The target is a cupredoxin domain-containing protein from Rhabdothermincola, and the sequence here may be just one domain of it. The binding site spans several strands and their neighbouring loops.

Target: MASLVLVGVSCSSEEGRERGSGTSSSVEAGADGVQQIEVTISDAGCEPQTIVANEGPARFTVHNDGSSAVTEFEVLDGGRIIGEVENVFPGVEKAFSLTLQPGTFVTYCPNGDVERGTLEVVSGAG

Starting design, a 70-residue minibinder: NNEIEERIRIIKIILKILKIIQRILKKIYKEMRRRGEDSEEIKRLKEIIKIVNKIIMELQRELEKLEAQQ

Co-folded model of the target and the binder:
């Protein structure tokens, strides 16, 4: 599935076209060259479940759309937390930054109906 | 100087203590995950942390309500 459309737009996420379940999306770099990645927490877990991004600086903005059970978003490299936000309680938004290296990482939102997804980081040469 | 102010002070103290407990529990939980320990213990700790989070959220909501009455 390509990074065909999808999705991805500035801070206001691109209302994914497959609403209702985890969807994949591609992210776009902001004007300053920093990729903006929006993540939404709900009782279902974190959306999108598949994120495709380019190598390089990225900012993850995580907003909780009303879940009292899911309050955390983590990016894992081989089980190691390389970035996270905690205590993202209902209605709260928090952000963190990473400089992404090519590879496949796990996204993890404890207590969601689907807790794990993927972050695919492609080489900037492409 | 009245009973609302005293309740606000008490809730703030309880929240401070609960946040310390939360940090300790999360540290233990994440270390157990890092070590690849038994998933049963990790599941129990995850549930305890979820309960602590809910108590913190409820107390924060009560504190906001009391502060709005001043």
């Amino acid at each position: 599935m390509a990074s065909l459309v999808l999705v991805g737009v500035s801070c206001s996420s691109e209302e994914g076209r497959e609403r209702g379940s985890g969807t994949s999306s591609s992210v776009e770099a902001g004007a300053d060259g920093v990729q903006q990645i929006e993540v939404t927490i709900s009782d279902a877990g974190c959306e999108p479940q598949t994120i495709v991004a380019n190598e390089g600086p990225a900012r993850f903005t995580v907003h909780n759309d009303g879940s009292s059970a899911v309050t955390e978003f983590e990016v894992l490299d081989g089980g190691r937390i390389i970035g996270e936000v905690e205590n993202v309680f209902p209605g709260v938004e928090k952000a963190f930054s990473l400089t992404l290296q090519p590879g496949t990482f796990v996204t993890y939102c404890p207590n969601g109906d689907v807790e794990r997804g993927t972050l695919e980081v492609v080489s900037g040469a492409g | 100087n009245n009973e609302i102010e005293e309740r606000i002070r008490i809730i703030k103290i309880i929240l401070k203590i609960l946040k310390i407990i939360q940090r300790i529990l999360k540290k233990i939980y994440k270390e157990m995950r890092r070590r690849g320990e038994d998933s049963e213990e990790i599941k129990r700790l995850k549930e305890i942390i979820k309960i602590v989070n809910k108590i913190i959220m409820e107390l924060q909501r009560e504190l906001e309500k009391l502060e709005a009455q001043q």

The binder's first helix faces the target's acidic E72, E74, E84 and E86, along with N87 and Y108. Its second helix lies over target loops bearing A69, F89, P110 and N111. All structures and outcomes here are computed, not measured, with each effect coming from a comparison of predicted interfaces. Each round edits the parent sequence, meaning the best design so far.

## Round 1: positions 30, 50 and 57

The edits are K to R at position 30, K to H at 50 and M to Y at 57. K30 forms salt bridges with target E72, E84 and E86, K50 rests on target A69 and N111, and M57 covers target S68, F89 and P90.

Here the edits sharply lower predicted binding, leaving no reliable pose. Arginine keeps the charge at 30, so shape or the other edits may be responsible.

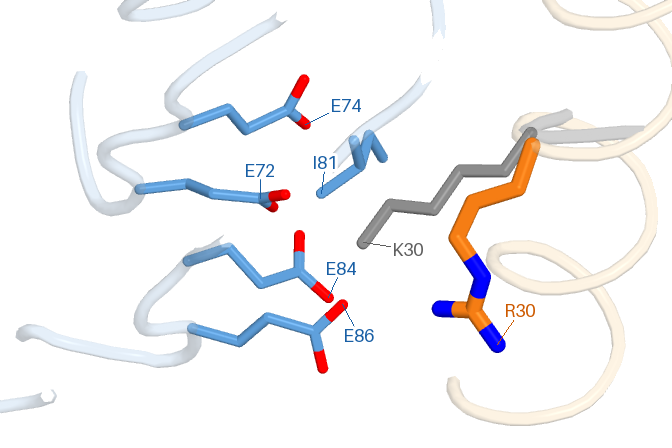
K to R at 30 on the parent's pose, near target E72, E84 and E86, with the old side chain gray, the new one orange and target residues blue. Each close-up shows one of several predicted models, with close polar atoms joined by dashes; a bond that most other predictions lack is treated as absent in the text.

## Round 2: positions 33, 46, 56 and 57

R becomes T at position 33, K becomes R at 46, I becomes V at 56 and M becomes T at 57. R33 and K46 pair with target E74 and E115 respectively, while I56 and M57 touch target F89.

In silico, affinity should fall steeply, and the binder finds no settled position. Three side chains shrink, probably costing a salt bridge and hydrophobic contact together.

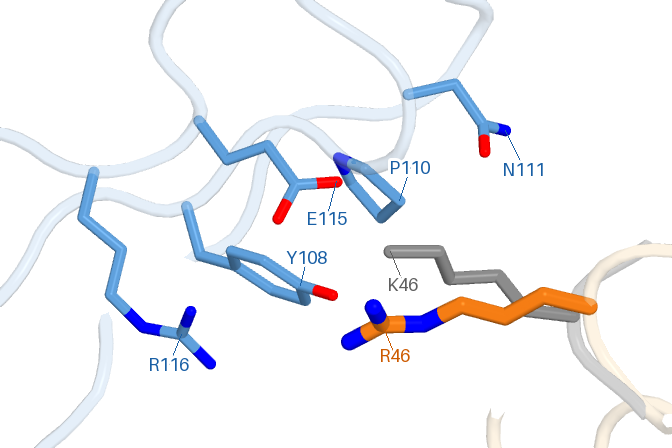
K to R at 46 on the parent's pose, near target P110, N111 and E115.

## Round 3: positions 22, 29 and 50

This round changes Q to S at position 22, Y to V at 29 and K to E at 50. Q22 and Y29 hydrogen-bond to target N87 and Y108 respectively, and K50 lies against target A69 and N111.

Against the parent sequence, predicted binding strongly favors the parent. The variant's placement is uncertain, and an added negative charge plausibly suits this acidic target poorly.

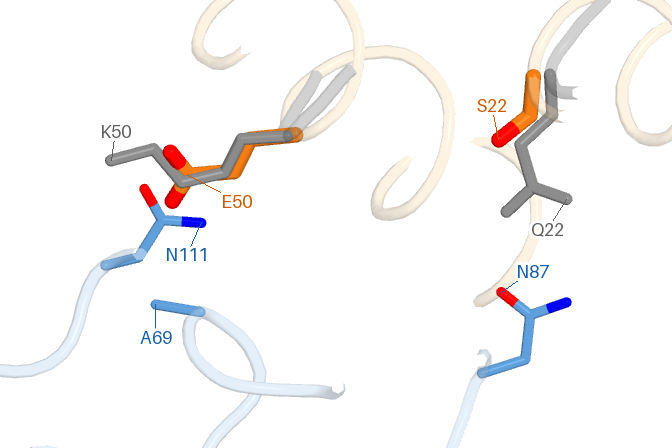
K to E at 50 and Q to S at 22 on the parent's pose, with target A69, N87 and N111.

## Round 4: positions 22, 26, 33 and 46

The edits are Q to N at position 22, K to L at 26, R to Y at 33 and K to N at 46. Q22 and K26 hydrogen-bond to target N87, and K26, R33 and K46 pair with target E72, E74 and E115 respectively.

Here modelled binding drops a long way. The binder adopts another pose, with N22 on target R116, L26 on target L76, G79 and Y108, and N46 by target G78 and G79. Losing three salt bridges likely unseats it.

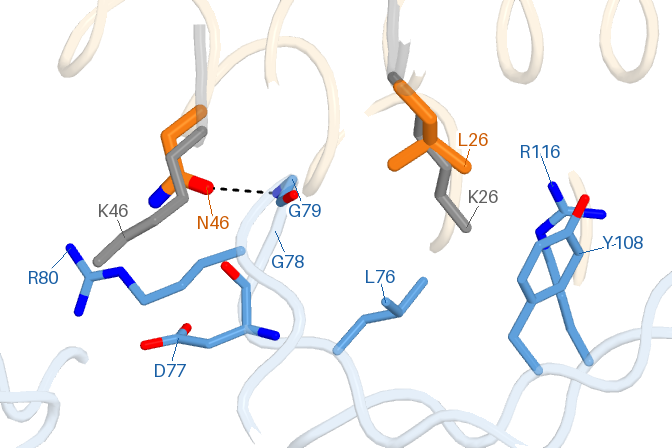
K to N at 46 and K to L at 26, with the old binder overlaid on the new pose near target L76, G78, G79 and Y108.

## Round 5: positions 22, 30, 46 and 56

Q becomes R at position 22, K becomes P at 30, K becomes N at 46 and I becomes M at 56. Q22 bonds to target N87, both lysines engage target glutamates, and I56 touches target F89.

In silico, affinity should be much lower, and no dependable pose emerges. Proline cannot form salt bridges and probably distorts the first helix too.

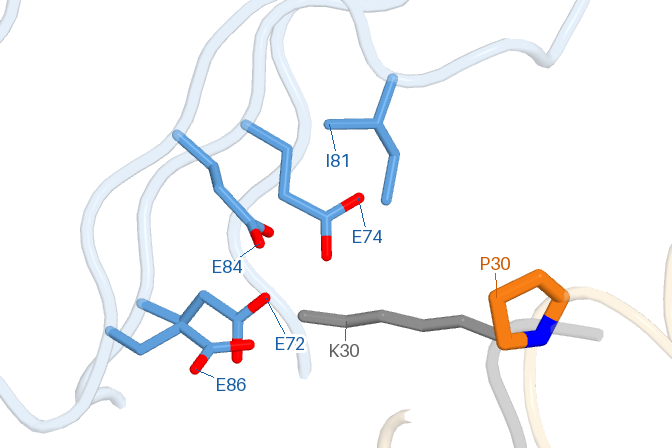
K to P at 30 on the parent's pose, facing target E72, E84 and E86.

## Round 6: positions 33, 50 and 60

The changes are R to K at position 33, K to W at 50 and Q to N at 60. R33 contacts target E74 and Y108, K50 meets target A69 and N111, and Q60 grazes target F89.

In predicted binding, the parent sequence wins by a wide margin. The variant does not dock convincingly, perhaps because tryptophan crowds the loops or lysine replaces arginine poorly.

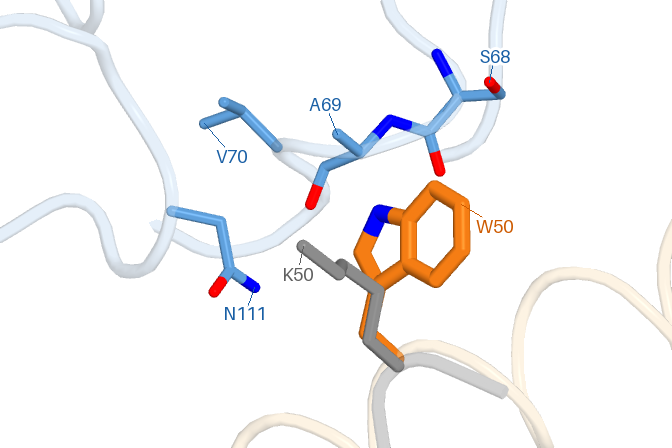
K to W at 50 on the parent's pose, beside target A69 and N111.

## Round 7: positions 50, 57 and 60

The edits are K to M at position 50, M to L at 57 and Q to K at 60. K50 sits on target A69 and N111, M57 on target S68, F89 and P90, and Q60 at the edge of that F89.

Here predicted binding weakens greatly, with no clear pose. The contacts do not explain why such mild swaps cost so much.

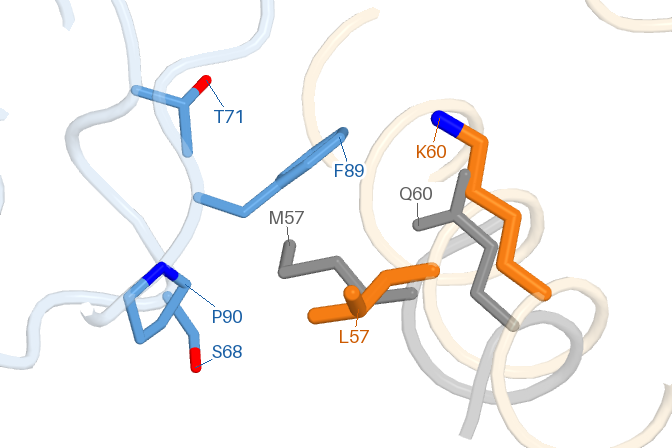
M to L at 57 and Q to K at 60, near target S68, F89 and P90.

## Round 8: positions 50, 53 and 54

K becomes S at position 50, N becomes R at 53 and K becomes F at 54. K50 touches target A69 and N111, N53 brushes target T71, N87 and F89, and K54 skims target S68.

In silico, affinity should suffer badly, and the docking is unresolved. Serine may leave a gap while the larger newcomers crowd the loops.

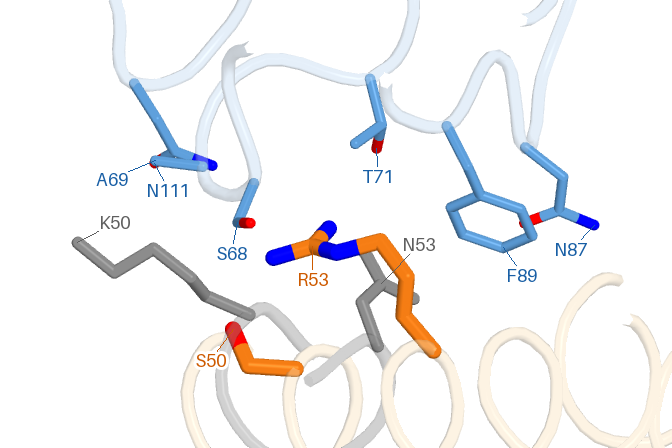
N to R at 53 and K to S at 50, with target A69, T71, F89 and N111.

## Round 9: positions 19, 26 and 47

The edits are K to F at position 19, K to R at 26 and E to N at 47. K26 engages target E72 and N87, while K19 and E47 have no lasting contact.

Against the parent sequence, predicted binding favors the variant, which becomes the new parent. R26 keeps both partners and adds a salt bridge to target E86, likely because its broad guanidinium group can span two carboxylates. F19 brushes target N87 and F89, and N47 stays clear. The three edits share the credit.

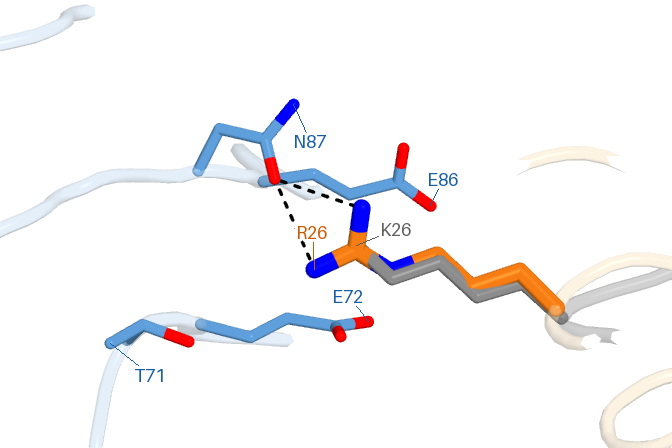
K to R at 26, among target T71, E72, E86 and N87.

## Round 10: positions 46, 50 and 56

This round changes K to H at position 46, K to Q at 50 and I to W at 56. K46 contacts target P110, N111 and E115, K50 target A69 and N111, and I56 target F89.

Here computed binding falls heavily. H46 hydrogen-bonds to target E72, Q50 bonds to the backbone of target A69, and W56 stays on target F89. These contacts apparently cannot offset the lost salt bridges to target E115 and E72 (the latter from K30) or the lost hydrogen bonds from Y29 and N53.

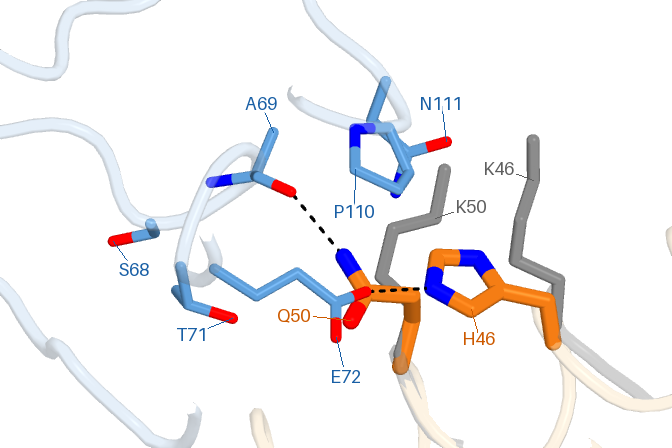
K to H at 46 and K to Q at 50, with the old binder overlaid on the new pose near target A69, E72 and P110.

## Round 11: positions 26, 33, 53 and 54

R becomes Q at position 26, R becomes F at 33, N becomes D at 53 and K becomes M at 54. The arginines pair with target E72, E86 and E74, N53 hydrogen-bonds to target T71, and K54 grazes target S68.

In silico, affinity should plunge, with no trustworthy pose. Removing three positive charges and adding a negative one probably erodes attraction to the glutamates.

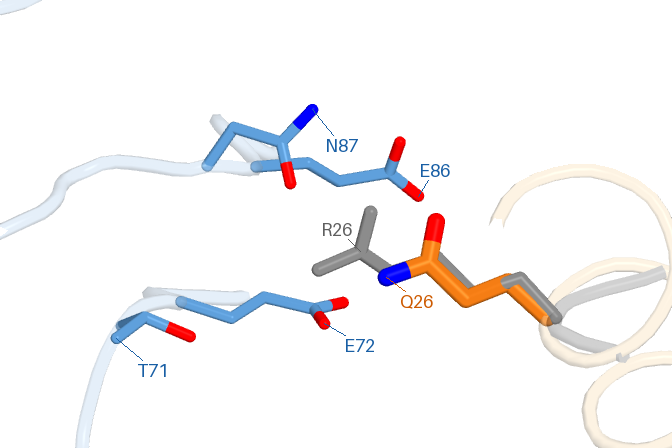
R to Q at 26 on the parent's pose, near target E72, E86 and N87.

## Round 12: positions 19, 26, 30 and 56

The edits are F to Y at position 19, R to W at 26, K to Y at 30 and I to L at 56. F19 and I56 lie by target F89, while R26 and K30 between them engage target E72, E84 and E86.

On predicted binding, the parent sequence is far ahead. The variant cannot be placed with confidence, likely because neutral rings leave the acidic cluster without countercharges.

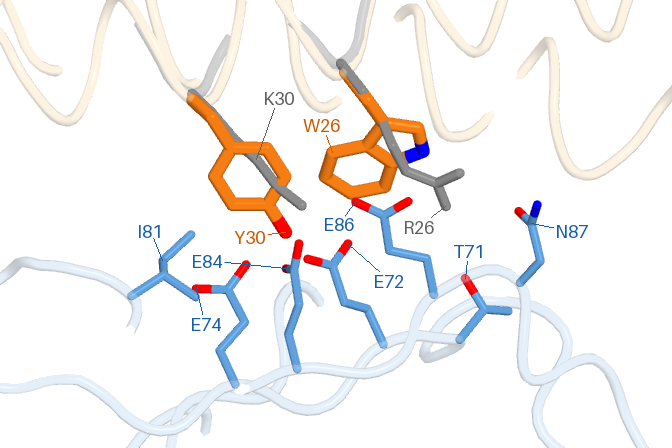
R to W at 26 and K to Y at 30 on the parent's pose, facing target E72, E84 and E86.

## Round 13: positions 26, 30 and 46

The changes are R to Y at position 26, K to R at 30 and K to Y at 46. R26 and K30 bridge to the target's acidic cluster, and K46 to target E115.

Here predicted binding is much weaker, and the pose is undetermined. Arginine at 30 seemingly cannot compensate for two lost charges.

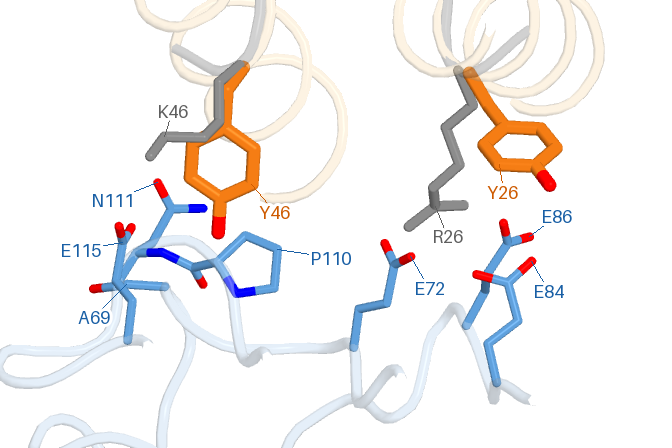
R to Y at 26 and K to Y at 46 on the parent's pose, with target E72, E86 and E115.

## Round 14: positions 22, 29, 57 and 65

Q becomes L at position 22, Y becomes E at 29, M becomes Y at 57 and K becomes E at 65. Q22 and Y29 hydrogen-bond to target N87 and Y108, M57 covers target S68, F89 and P90, and K65 makes no steady contact.

In silico, affinity should rise, and all four edits carry forward. L22 only brushes target N87 and F89. E29 keeps the bond to target Y108 despite sitting near the like-charged target E74, Y57 rests on target S68 and P90, and E65 stays clear.

Elsewhere, F19 settles onto target N87 and R26 gains a hydrogen bond to target T71, though K30 lets go of target E72. A subtle reseating may explain the gain, but no edit is isolated. Y57 also appeared in round 1, so it is tolerated in at least some company.

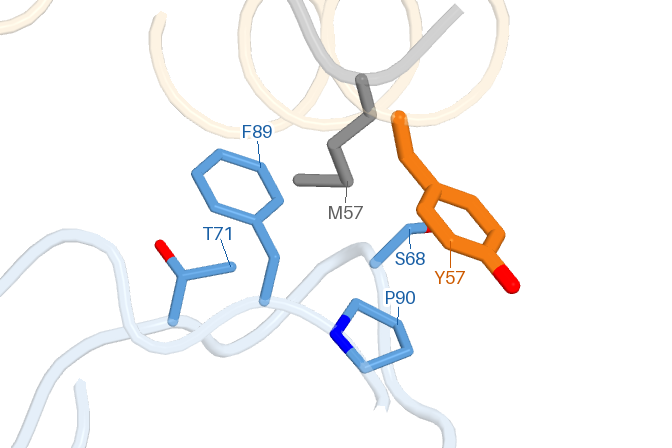
M to Y at 57, beside target S68, F89 and P90.

## Round 15: positions 26, 33, 47 and 60

The edits are R to A at both positions 26 and 33, N to R at 47 and Q to R at 60. R26 contacts target T71, E72, E86 and N87, and R33 target E74 and Y108. N47 and Q60 only skim target N111 and F89.

Predicted binding leans heavily toward the parent sequence, and the variant has no credible pose. Net charge is unchanged, suggesting that where the arginines sit matters.

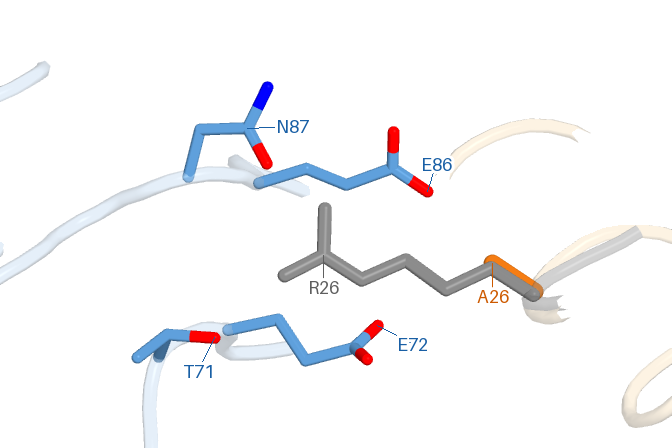
R to A at 26 on the parent's pose, near target T71, E72, E86 and N87.

## Round 16: positions 43, 64 and 67

K becomes Q at position 43, E becomes Q at 64 and E becomes L at 67. None of the old residues touches the target consistently.

Here predicted binding holds about steady, and the parent sequence stays. Q43 grazes target N111 and K46 gains a hydrogen bond to target Y108, but the edits are probably too peripheral to matter.

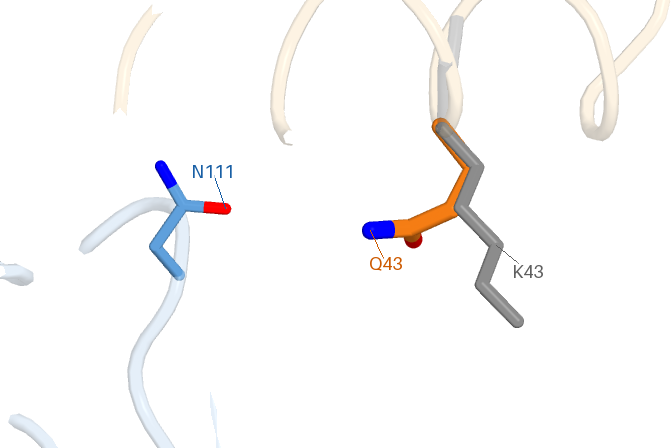
K to Q at 43, near target N111.

## The resulting design

The best design combines the edits of rounds 9 and 14. It has a confidently modelled interface and is predicted to bind better than the start.

Final sequence: NNEIEERIRIIKIILKILFIILRILRKIEKEMRRRGEDSEEIKRLKNIIKIVNKIIYELQRELEELEAQQ

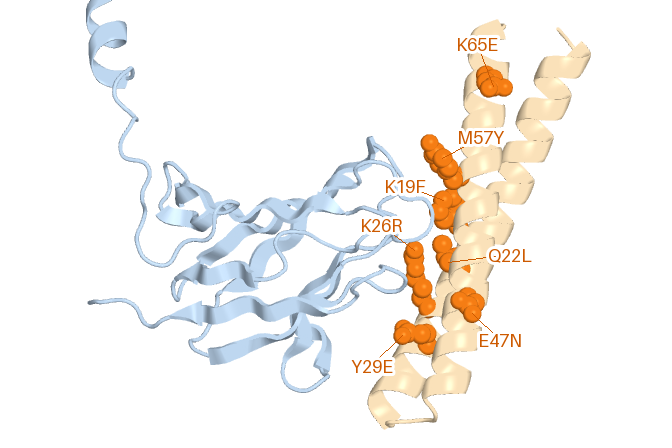
The final complex, with the target pale blue, the binder pale orange and side chains that differ from the start as orange spheres.

## What this target wants

The predictions favor long, positive side chains aimed at the target's glutamates: R26 at E72 and E86, K30 at E84 and E86, R33 at E74, and K46 at E115. They also favor keeping binder K50 against target A69 and N111, and a small polar N53 bonding to target T71. Around the target's F89 and P90, they favor hydrophobic or aromatic cover from binder F19, I56 and Y57. Binder position 29 can reach target Y108 with either tyrosine or glutamate.

The predictions argue against neutralizing the salt-bridging positions, putting proline in the first helix, or moving arginines to the rim. Every variant that alters binder position 30, 33, 46, 50 or 56 fares far worse, even with similar side chains. Because edits always come in groups, these are patterns across variants rather than verdicts on single residues.